How can a small helical protein grip a site made largely of loops, where charged side chains and exposed backbone lie among patches of hydrocarbon? Bacterial thiamine-phosphate pyrophosphorylase poses this problem: covering nonpolar surface is generally favorable, but polar groups that lose their water need new partners. All structures and outcomes here are computed, and none is measured by experiment.

Target sequence: MNALPPLVYPVIHHLDAPTTFSEIQVARTCGADGVFLISHDGADLELVDVARTAIRENAGFPIGLNLLSMGCVRAAMMALEAGSDMLWADDMGVDSQGLTAAGQEMATIARDHPHLQLFASVAFKYRPHEPNPVGAAAHARAAGFIPTTSGDATGHAPDPQKIFAMGEGGALAIASGMTPENVATYAPALTHILVATGVSRTEHHIDPAKLTALIGKLKQGSAV

Starting binder, 64 residues with two helices: LTDEDLAGYEPREVAYLRAKARVDEAFLAMEASGLAGDWEQWRRDTRANRRAFKEYMKVSGHDI

Structure prediction before any mutation:
């Protein structure tokens, strides 16, 4: 069980540069620990350019990327070039059976660039079934990644048994299903919370009241 | 991806694996035509990549 509250990373769905820059400031004002940027349109080269500017203009505030249109090794090269602090990939080449060839390359990148935090999706919804989520998380950590998981379906709270079991072995991030109402329940198992829908007012806009409430619940969770 | 590669997966998992393979393939095609300077082919490959990406988004759980 983790004694510190999890870091909170709102996931900003890129619409355009002015909007994305504005949403980063909303996240900062609410007290988020950093952000992830993602494009649901596959405009990842534009997103890297936006990230490069955002990173330069937000020194000391972690800015990460998920580059959905490309493989994880190329995404890591783009993240390094942009100066990004974090990369999240849907497939980082790790599961309960170990590492694929791409996963081995990513493990080398993790060793060579320890300042780039790598968030590897494991036991994630709508992916091929992962029969051993605990083992997949352990393999991700051994490779130098932060295991990142989800609940079983869009819009449903995660299974607490799964989340607490996966978190026993070390760092664990969650990337779906967190809201101000449920976050305190899962926080003891988590080191990172990647959150979008639970704190959004539109697809591209954070709801500052919801994000502030979620963060506030995590601070109060130390009293419970 | 072959039928043998997909044997034993549920239909939802098959949809994910196929969509991921198509995105990866379309990206490589777009990259190759761009490196070759074949800008008419590159435009076609870019549109194909964008179509494959939209299908991937539907099956990967990013449509919320």
């Amino acid at each position: 069980m983790n004694a510190l509250p999890p870091l909170v990373y709102p996931v900003i769905h890129h619409l355009d540069a002015p909007t994305t820059f504005s949403e980063i400031q909303v996240a900062r004002t609410c007290g988020a620990d950093g952000v992830f940027l993602i494009s649901h349109d596959g405009a990842d080269l534009e997103l890297v350019d936006v990230a490069r500017t955002a990173i330069r203009e937000n020194a000391g505030f972690p800015i990460g990327l998920n580059l959905l249109s490309m493989g994880c090794v190329r995404a890591a090269m783009m993240a390094l070039e942009a100066g990004s602090d974090m990369l999240w990939a849907d497939d980082m080449g790790v599961d309960s059976q170990g590492l694929t060839a791409a996963g081995q390359e990513m493990a080398t990148i993790a060793r060579d660039h320890p300042h780039l935090q790598l968030f590897a999706s494991v036991a994630f919804k709508y992916r091929p079934h992962e029969p051993n989520p605990v083992g997949a998380a352990a393999h991700a950590r051994a490779a130098g990644f932060i295991p990142t998981t989800s609940g079983d379906a869009t819009g449903h709270a995660p299974d607490p048994q799964k989340i607490f079991a996966m978190g026993e072995g070390g760092a664990l991030a969650i990337a779906s299903g967190m809201t101000p109402e449920n976050v305190a329940t899962y926080a003891p198992a988590l080191t990172h919370i990647l959150v979008a829908t639970g704190v959004s007012r539109t697809e591209h806009h954070i709801d500052p009241a919801k994000l502030t409430a979620l963060i506030g619940k995590l601070k109060q969770g130390s009293a419970v | 991806l072959t039928d043998e590669d997909l044997a034993g997966y549920e239909p939802r998992e098959v949809a994910y694996l196929r969509a991921k393979a198509r995105v990866d393939e379309a990206f490589l095609a777009m990259e190759a035509s761009g490196l070759a300077g074949d800008w008419e082919q590159w435009r076609r490959d870019t549109r194909a990549n964008r179509r494959a990406f939209k299908e991937y988004m539907k099956v990967s759980g990013h449509d919320i």

Each candidate is made from, and compared with, the working design, meaning the best so far. All mutations are in the binder.

What happens when F27L in helix 1 is combined with F53Q in helix 2?

Prediction: The candidate comes out behind. Originally, F27 rests against target M70 and R74, while F53 covers target H40, D41, G42, L68 and S69. The mutant cannot be placed reliably. Lost aromatic surface is a plausible cause, but neither mutation can be singled out.

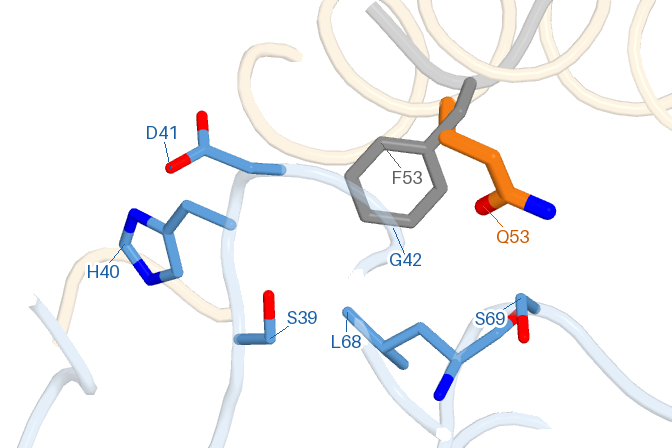
F53Q, with the old side chain gray, the new one orange, and target residues including H40, L68 and S69 blue. These views use one predicted model apiece and draw its polar contacts as dashes; the text follows the consensus of the predictions, so the two can differ.

What if F27L is paired with H62Q?

Prediction: Predicted binding is weaker. H62, in the binder's tail, lies against target L68 and hydrogen-bonds to target D90 and H40. These interactions may suffer along with those of F27, though the new arrangement is too uncertain to tell.

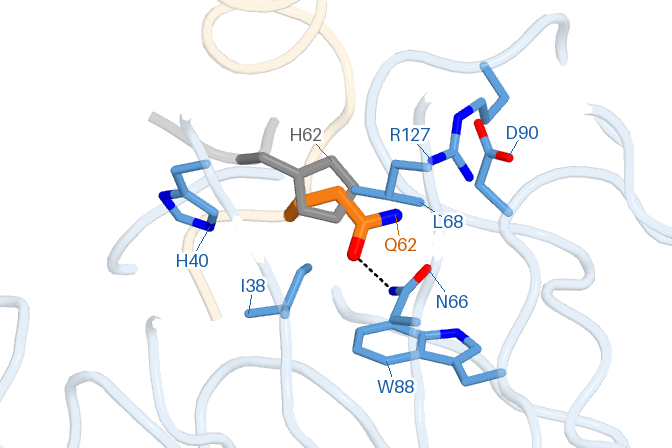
H62Q among target residues including H40, L68, W88 and D90.

How does E13Q, in helix 1, fare?

Prediction: It brings a predicted loss. E13 sits against target P128 and hydrogen-bonds to the backbone of target H129. Glutamine is similar in size but neutral, so it may accept that bond less strongly. No dependable structure is available to check this.

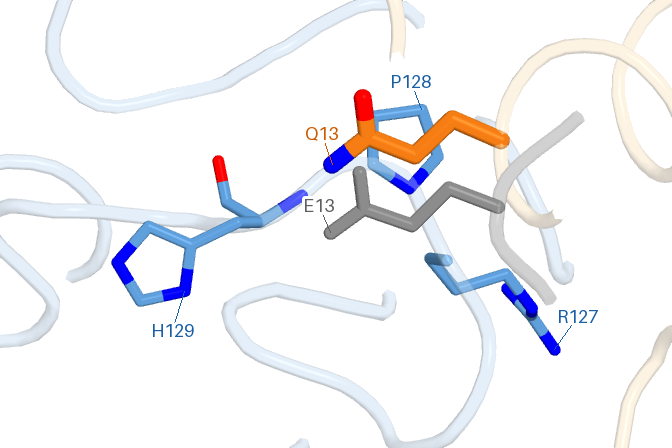
E13Q beside target R127, P128 and H129.

What does D24Q do, further along that helix?

Prediction: It gives a large predicted gain and enters the working design. D24 has no consistent partner, and Q24 only grazes target S69, M70 and G71. Elsewhere, binder K20 gains a salt bridge to target D91, and binder Y56 meets target L68. Removing a negative charge here may let the helix settle better beside an acidic patch.

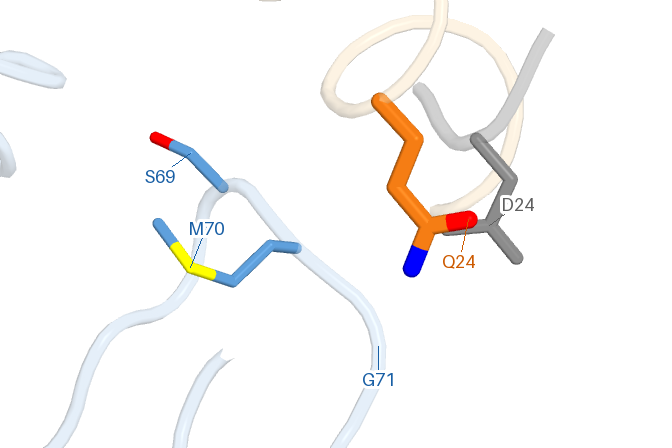
D24Q next to target S69, M70 and G71.

What about Y9I, in the binder's opening loop, with K20R in helix 1?

Prediction: Predicted binding is about unchanged, and neither mutation is kept. I9 gives up the tyrosine's contact with target P128. R20 trades the salt bridge to target D91 for hydrogen bonds to the backbone of target L68 and M70. Losses and gains may roughly cancel.

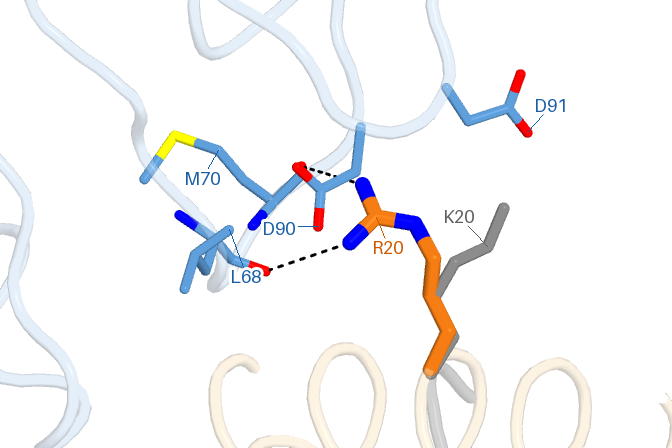
K20R with target L68, M70, D90 and D91.

How does the complex respond to N49T in helix 2?

Prediction: The mutation is predicted to destabilize it greatly. N49 brushes target D41 and G42, and T49 only G42, a difference too small to explain the result. Binder K20 and H62 also lose their bonds to target D91 and D90, respectively. Threonine branches close to the backbone and suits helices poorly, so it may shift the binder's seating.

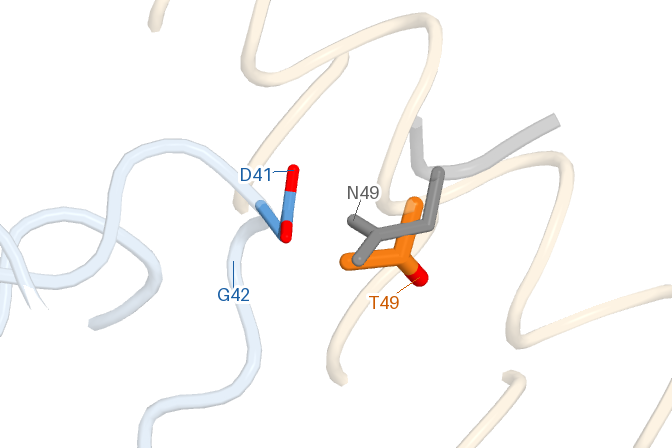
N49T near target D41 and G42.

What follows from E13R together with F27Y?

Prediction: The pair comes out far behind, with no reliable placement on the target. E13R reverses a charge beside the backbone of target H129. F27Y adds a hydroxyl to a ring that, in the working design, nestles against target L45, S69 and M70. Either could be responsible.

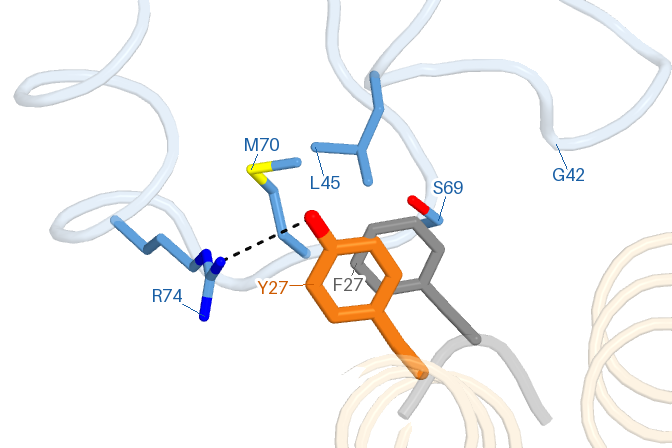
F27Y amid target G42, L45, S69, M70 and R74.

How do Y16H in helix 1 and S60I in helix 2 work together?

Prediction: They produce a predicted loss. Y16 lies along target R127 and P128, whereas H16 leaves the proline and bonds to the backbone of target Y126. I60 also leans on Y126, and the backbone hydrogen bond from position 60 to target R127 disappears. Binder Y56 and H62 both leave target L68, so the new contacts may not repay the lost packing.

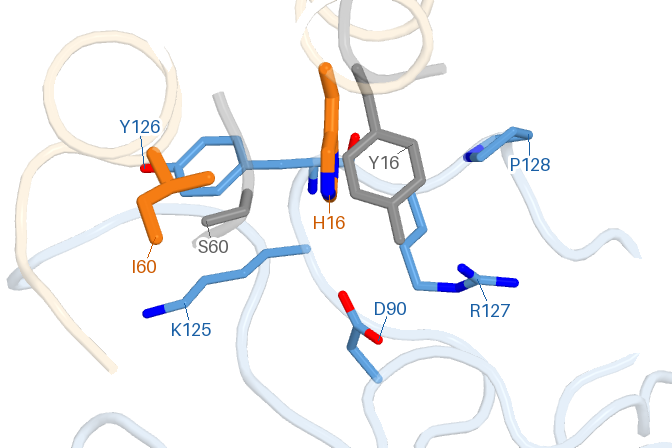
Y16H and S60I with target D90 and K125 through P128.

What is the effect of F27W plus M30L, both in helix 1?

Prediction: Predicted binding is much weaker. W27 meets target L45, S69 and M70 just as phenylalanine does, while L30 loses the methionine's faint contact with target G42. Binder S60 also loses its bond to target R127. These contacts hardly explain so large a loss, though the bulkier ring may fit poorly.

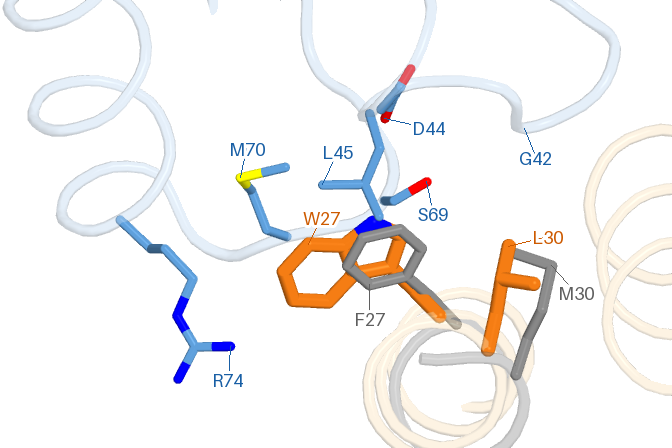
F27W and M30L facing target residues including G42, L45, S69 and M70.

Where does a candidate with R12W and Y16N in helix 1 land?

Prediction: It comes out behind. R12 rests on target Y126, but W12 only skims target R127. N16 bonds to the backbone of target Y126 while giving up the tyrosine's packing against target R127 and P128. Reduced coverage of this loop, from either mutation, is a likely cost.

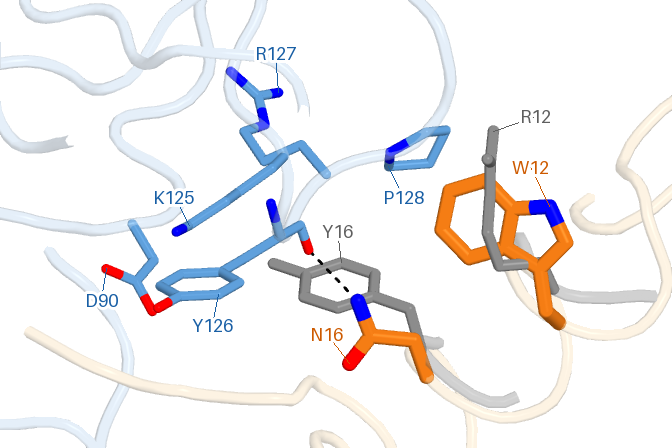
R12W and Y16N alongside target D90 and K125 through P128.

What does F27Y do alone?

Prediction: It causes a large predicted loss, so it needs no help from E13R to do harm. The mutant has no trustworthy bound structure. The spot that F27 fills between target L45, S69 and M70 may lack either room or a partner for a hydroxyl.

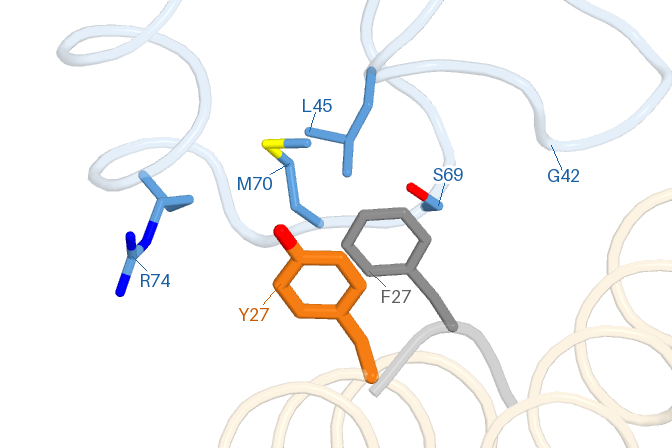
F27Y with target residues including L45, S69 and M70.

And L17I in helix 1, with I64N at the binder's tip?

Prediction: The candidate comes out level and is not kept. I17 preserves the leucine's contact with target P128, as suits a conservative swap. Position 64 exchanges packing against target S176 for glancing contacts with target T154 and T197, suggesting that the tip can adapt.

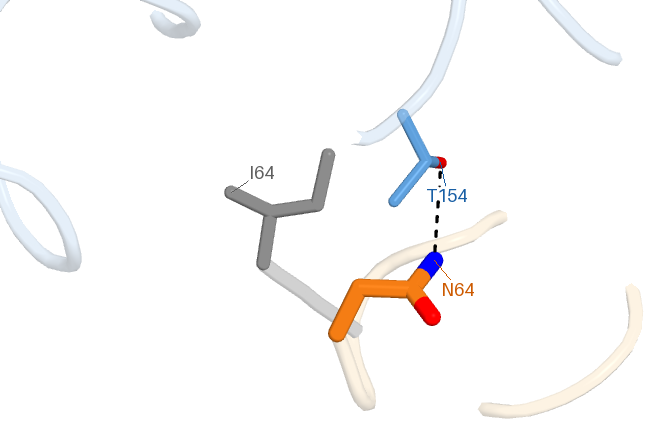
I64N near target T154, with the old binder overlaid on the new pose.

What comes of N49Y?

Prediction: It is predicted to stabilize the complex and is carried forward. Where asparagine scarcely reaches the target, tyrosine lies against target G42 and S69 and hydrogen-bonds to the G42 backbone. Glycine leaves its backbone accessible, which probably suits a long ring with a polar tip. That appears to outweigh a few contacts lost by binder F53, H62 and D63.

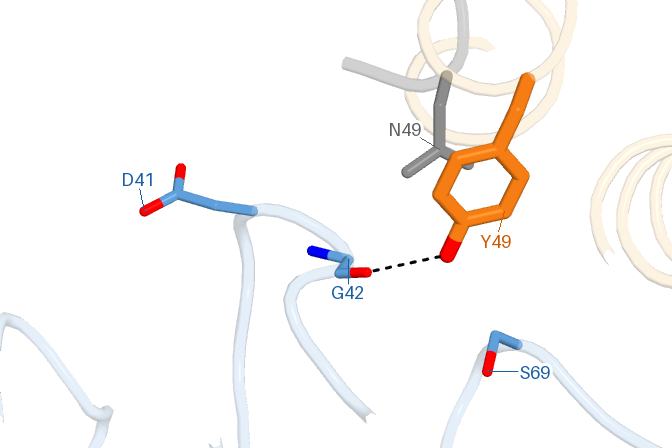
N49Y beside target D41, G42 and S69.

How does F27V compare with the working design?

Prediction: It falls far behind. Valine loses the ring's contacts with target L45 and M70 and only just reaches target S69. Taken with the tyrosine result, this suggests that the patch needs both the reach and the nonpolar edge of phenylalanine.

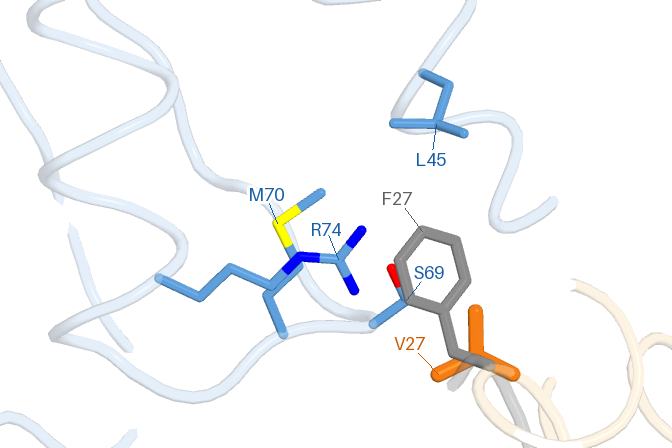
F27V opposite target L45, S69, M70 and R74.

What changes with Y56F in helix 2?

Prediction: Predicted binding is weaker. The ring still meets target L68, but without its hydroxyl it cannot hydrogen-bond to target D90. Binder H62 loses both of those partners, while binder Y16 and K20 take up D90. The cost may lie in this wider rearrangement as much as in the missing bond.

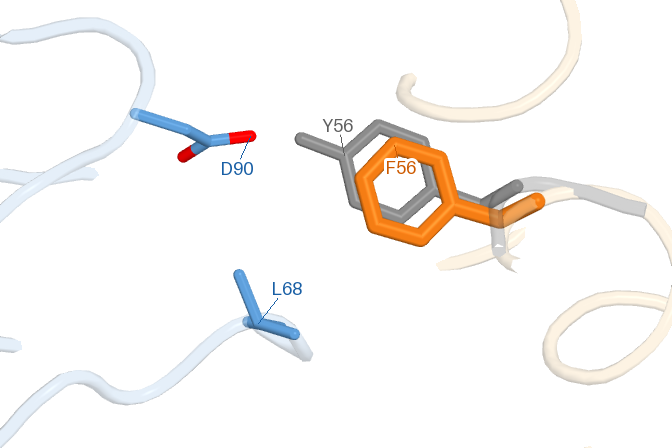
Y56F with target L68 and D90.

What does Y16M bring?

Prediction: There is no clear predicted change, so tyrosine stays. Methionine loses a hydrogen bond to target R127 but stretches along target Y126, R127 and P128, suggesting that coverage matters more here than that bond. Binder Y56 also loses its bond to target D90, which therefore seems dispensable in some settings.

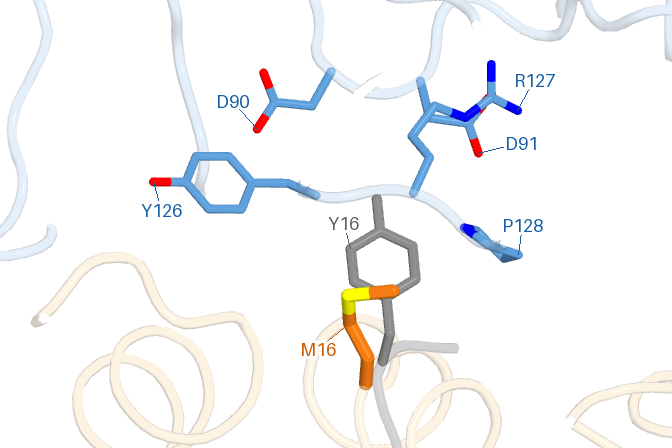
Y16M near target D90, D91, Y126, R127 and P128.

What happens when K20E accompanies H62R?

Prediction: Predicted binding is stronger, and both are kept. E20 gives up the lysine's salt bridge to target D91 and forms one with target R127, although D91 remains close enough to repel it. R62 keeps the histidine's contact with target L68, adds target H40 and Y126, and replaces the hydrogen bond to target D90 with a salt bridge. Charge pairing and broader packing plausibly help, but the credit cannot be divided.

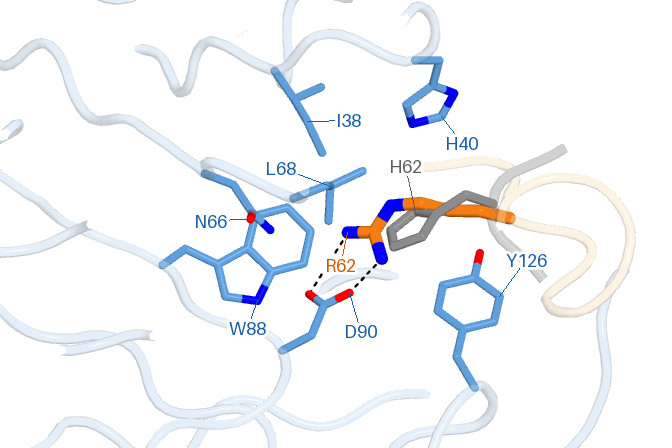
H62R among target residues including H40, L68, D90 and Y126.

The best design overall carries K20E, D24Q, N49Y and H62R, and it comes out far ahead of the start in the prediction, with a confidently modelled interface.

Its sequence: LTDEDLAGYEPREVAYLRAEARVQEAFLAMEASGLAGDWEQWRRDTRAYRRAFKEYMKVSGRDI

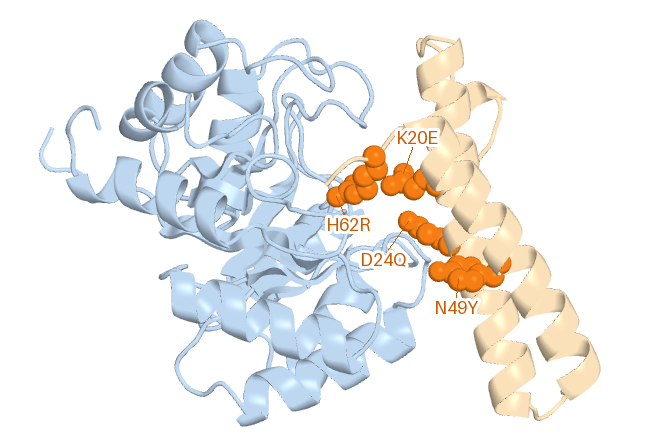
The whole final complex, with the target pale blue, the binder pale orange and side chains that differ from the start as orange spheres.

What, then, does this target want from a binder?

The predictions favor aromatic packing bordered by matched polar groups. Binder F27 covers target L45, S69 and M70, binder F53 and Y56 share target L68, and binder Y49 reaches the backbone of target G42. Position 24 does much better with neutral glutamine than with aspartate. Along the target loop from Y126 to H129, the predictions favor glutamate at binder position 13 and a sizeable packing residue, tyrosine or methionine, at 16. Binder E20 and R62, tested only together, pair with target R127 and D90.

The predictions argue most strongly against tyrosine or valine at 27 and threonine at 49, and also against removing the charge at 13 or the hydroxyl at 56. Every candidate that replaces F27, alone or in a pair, comes out behind, making that phenylalanine the clearest residue to preserve.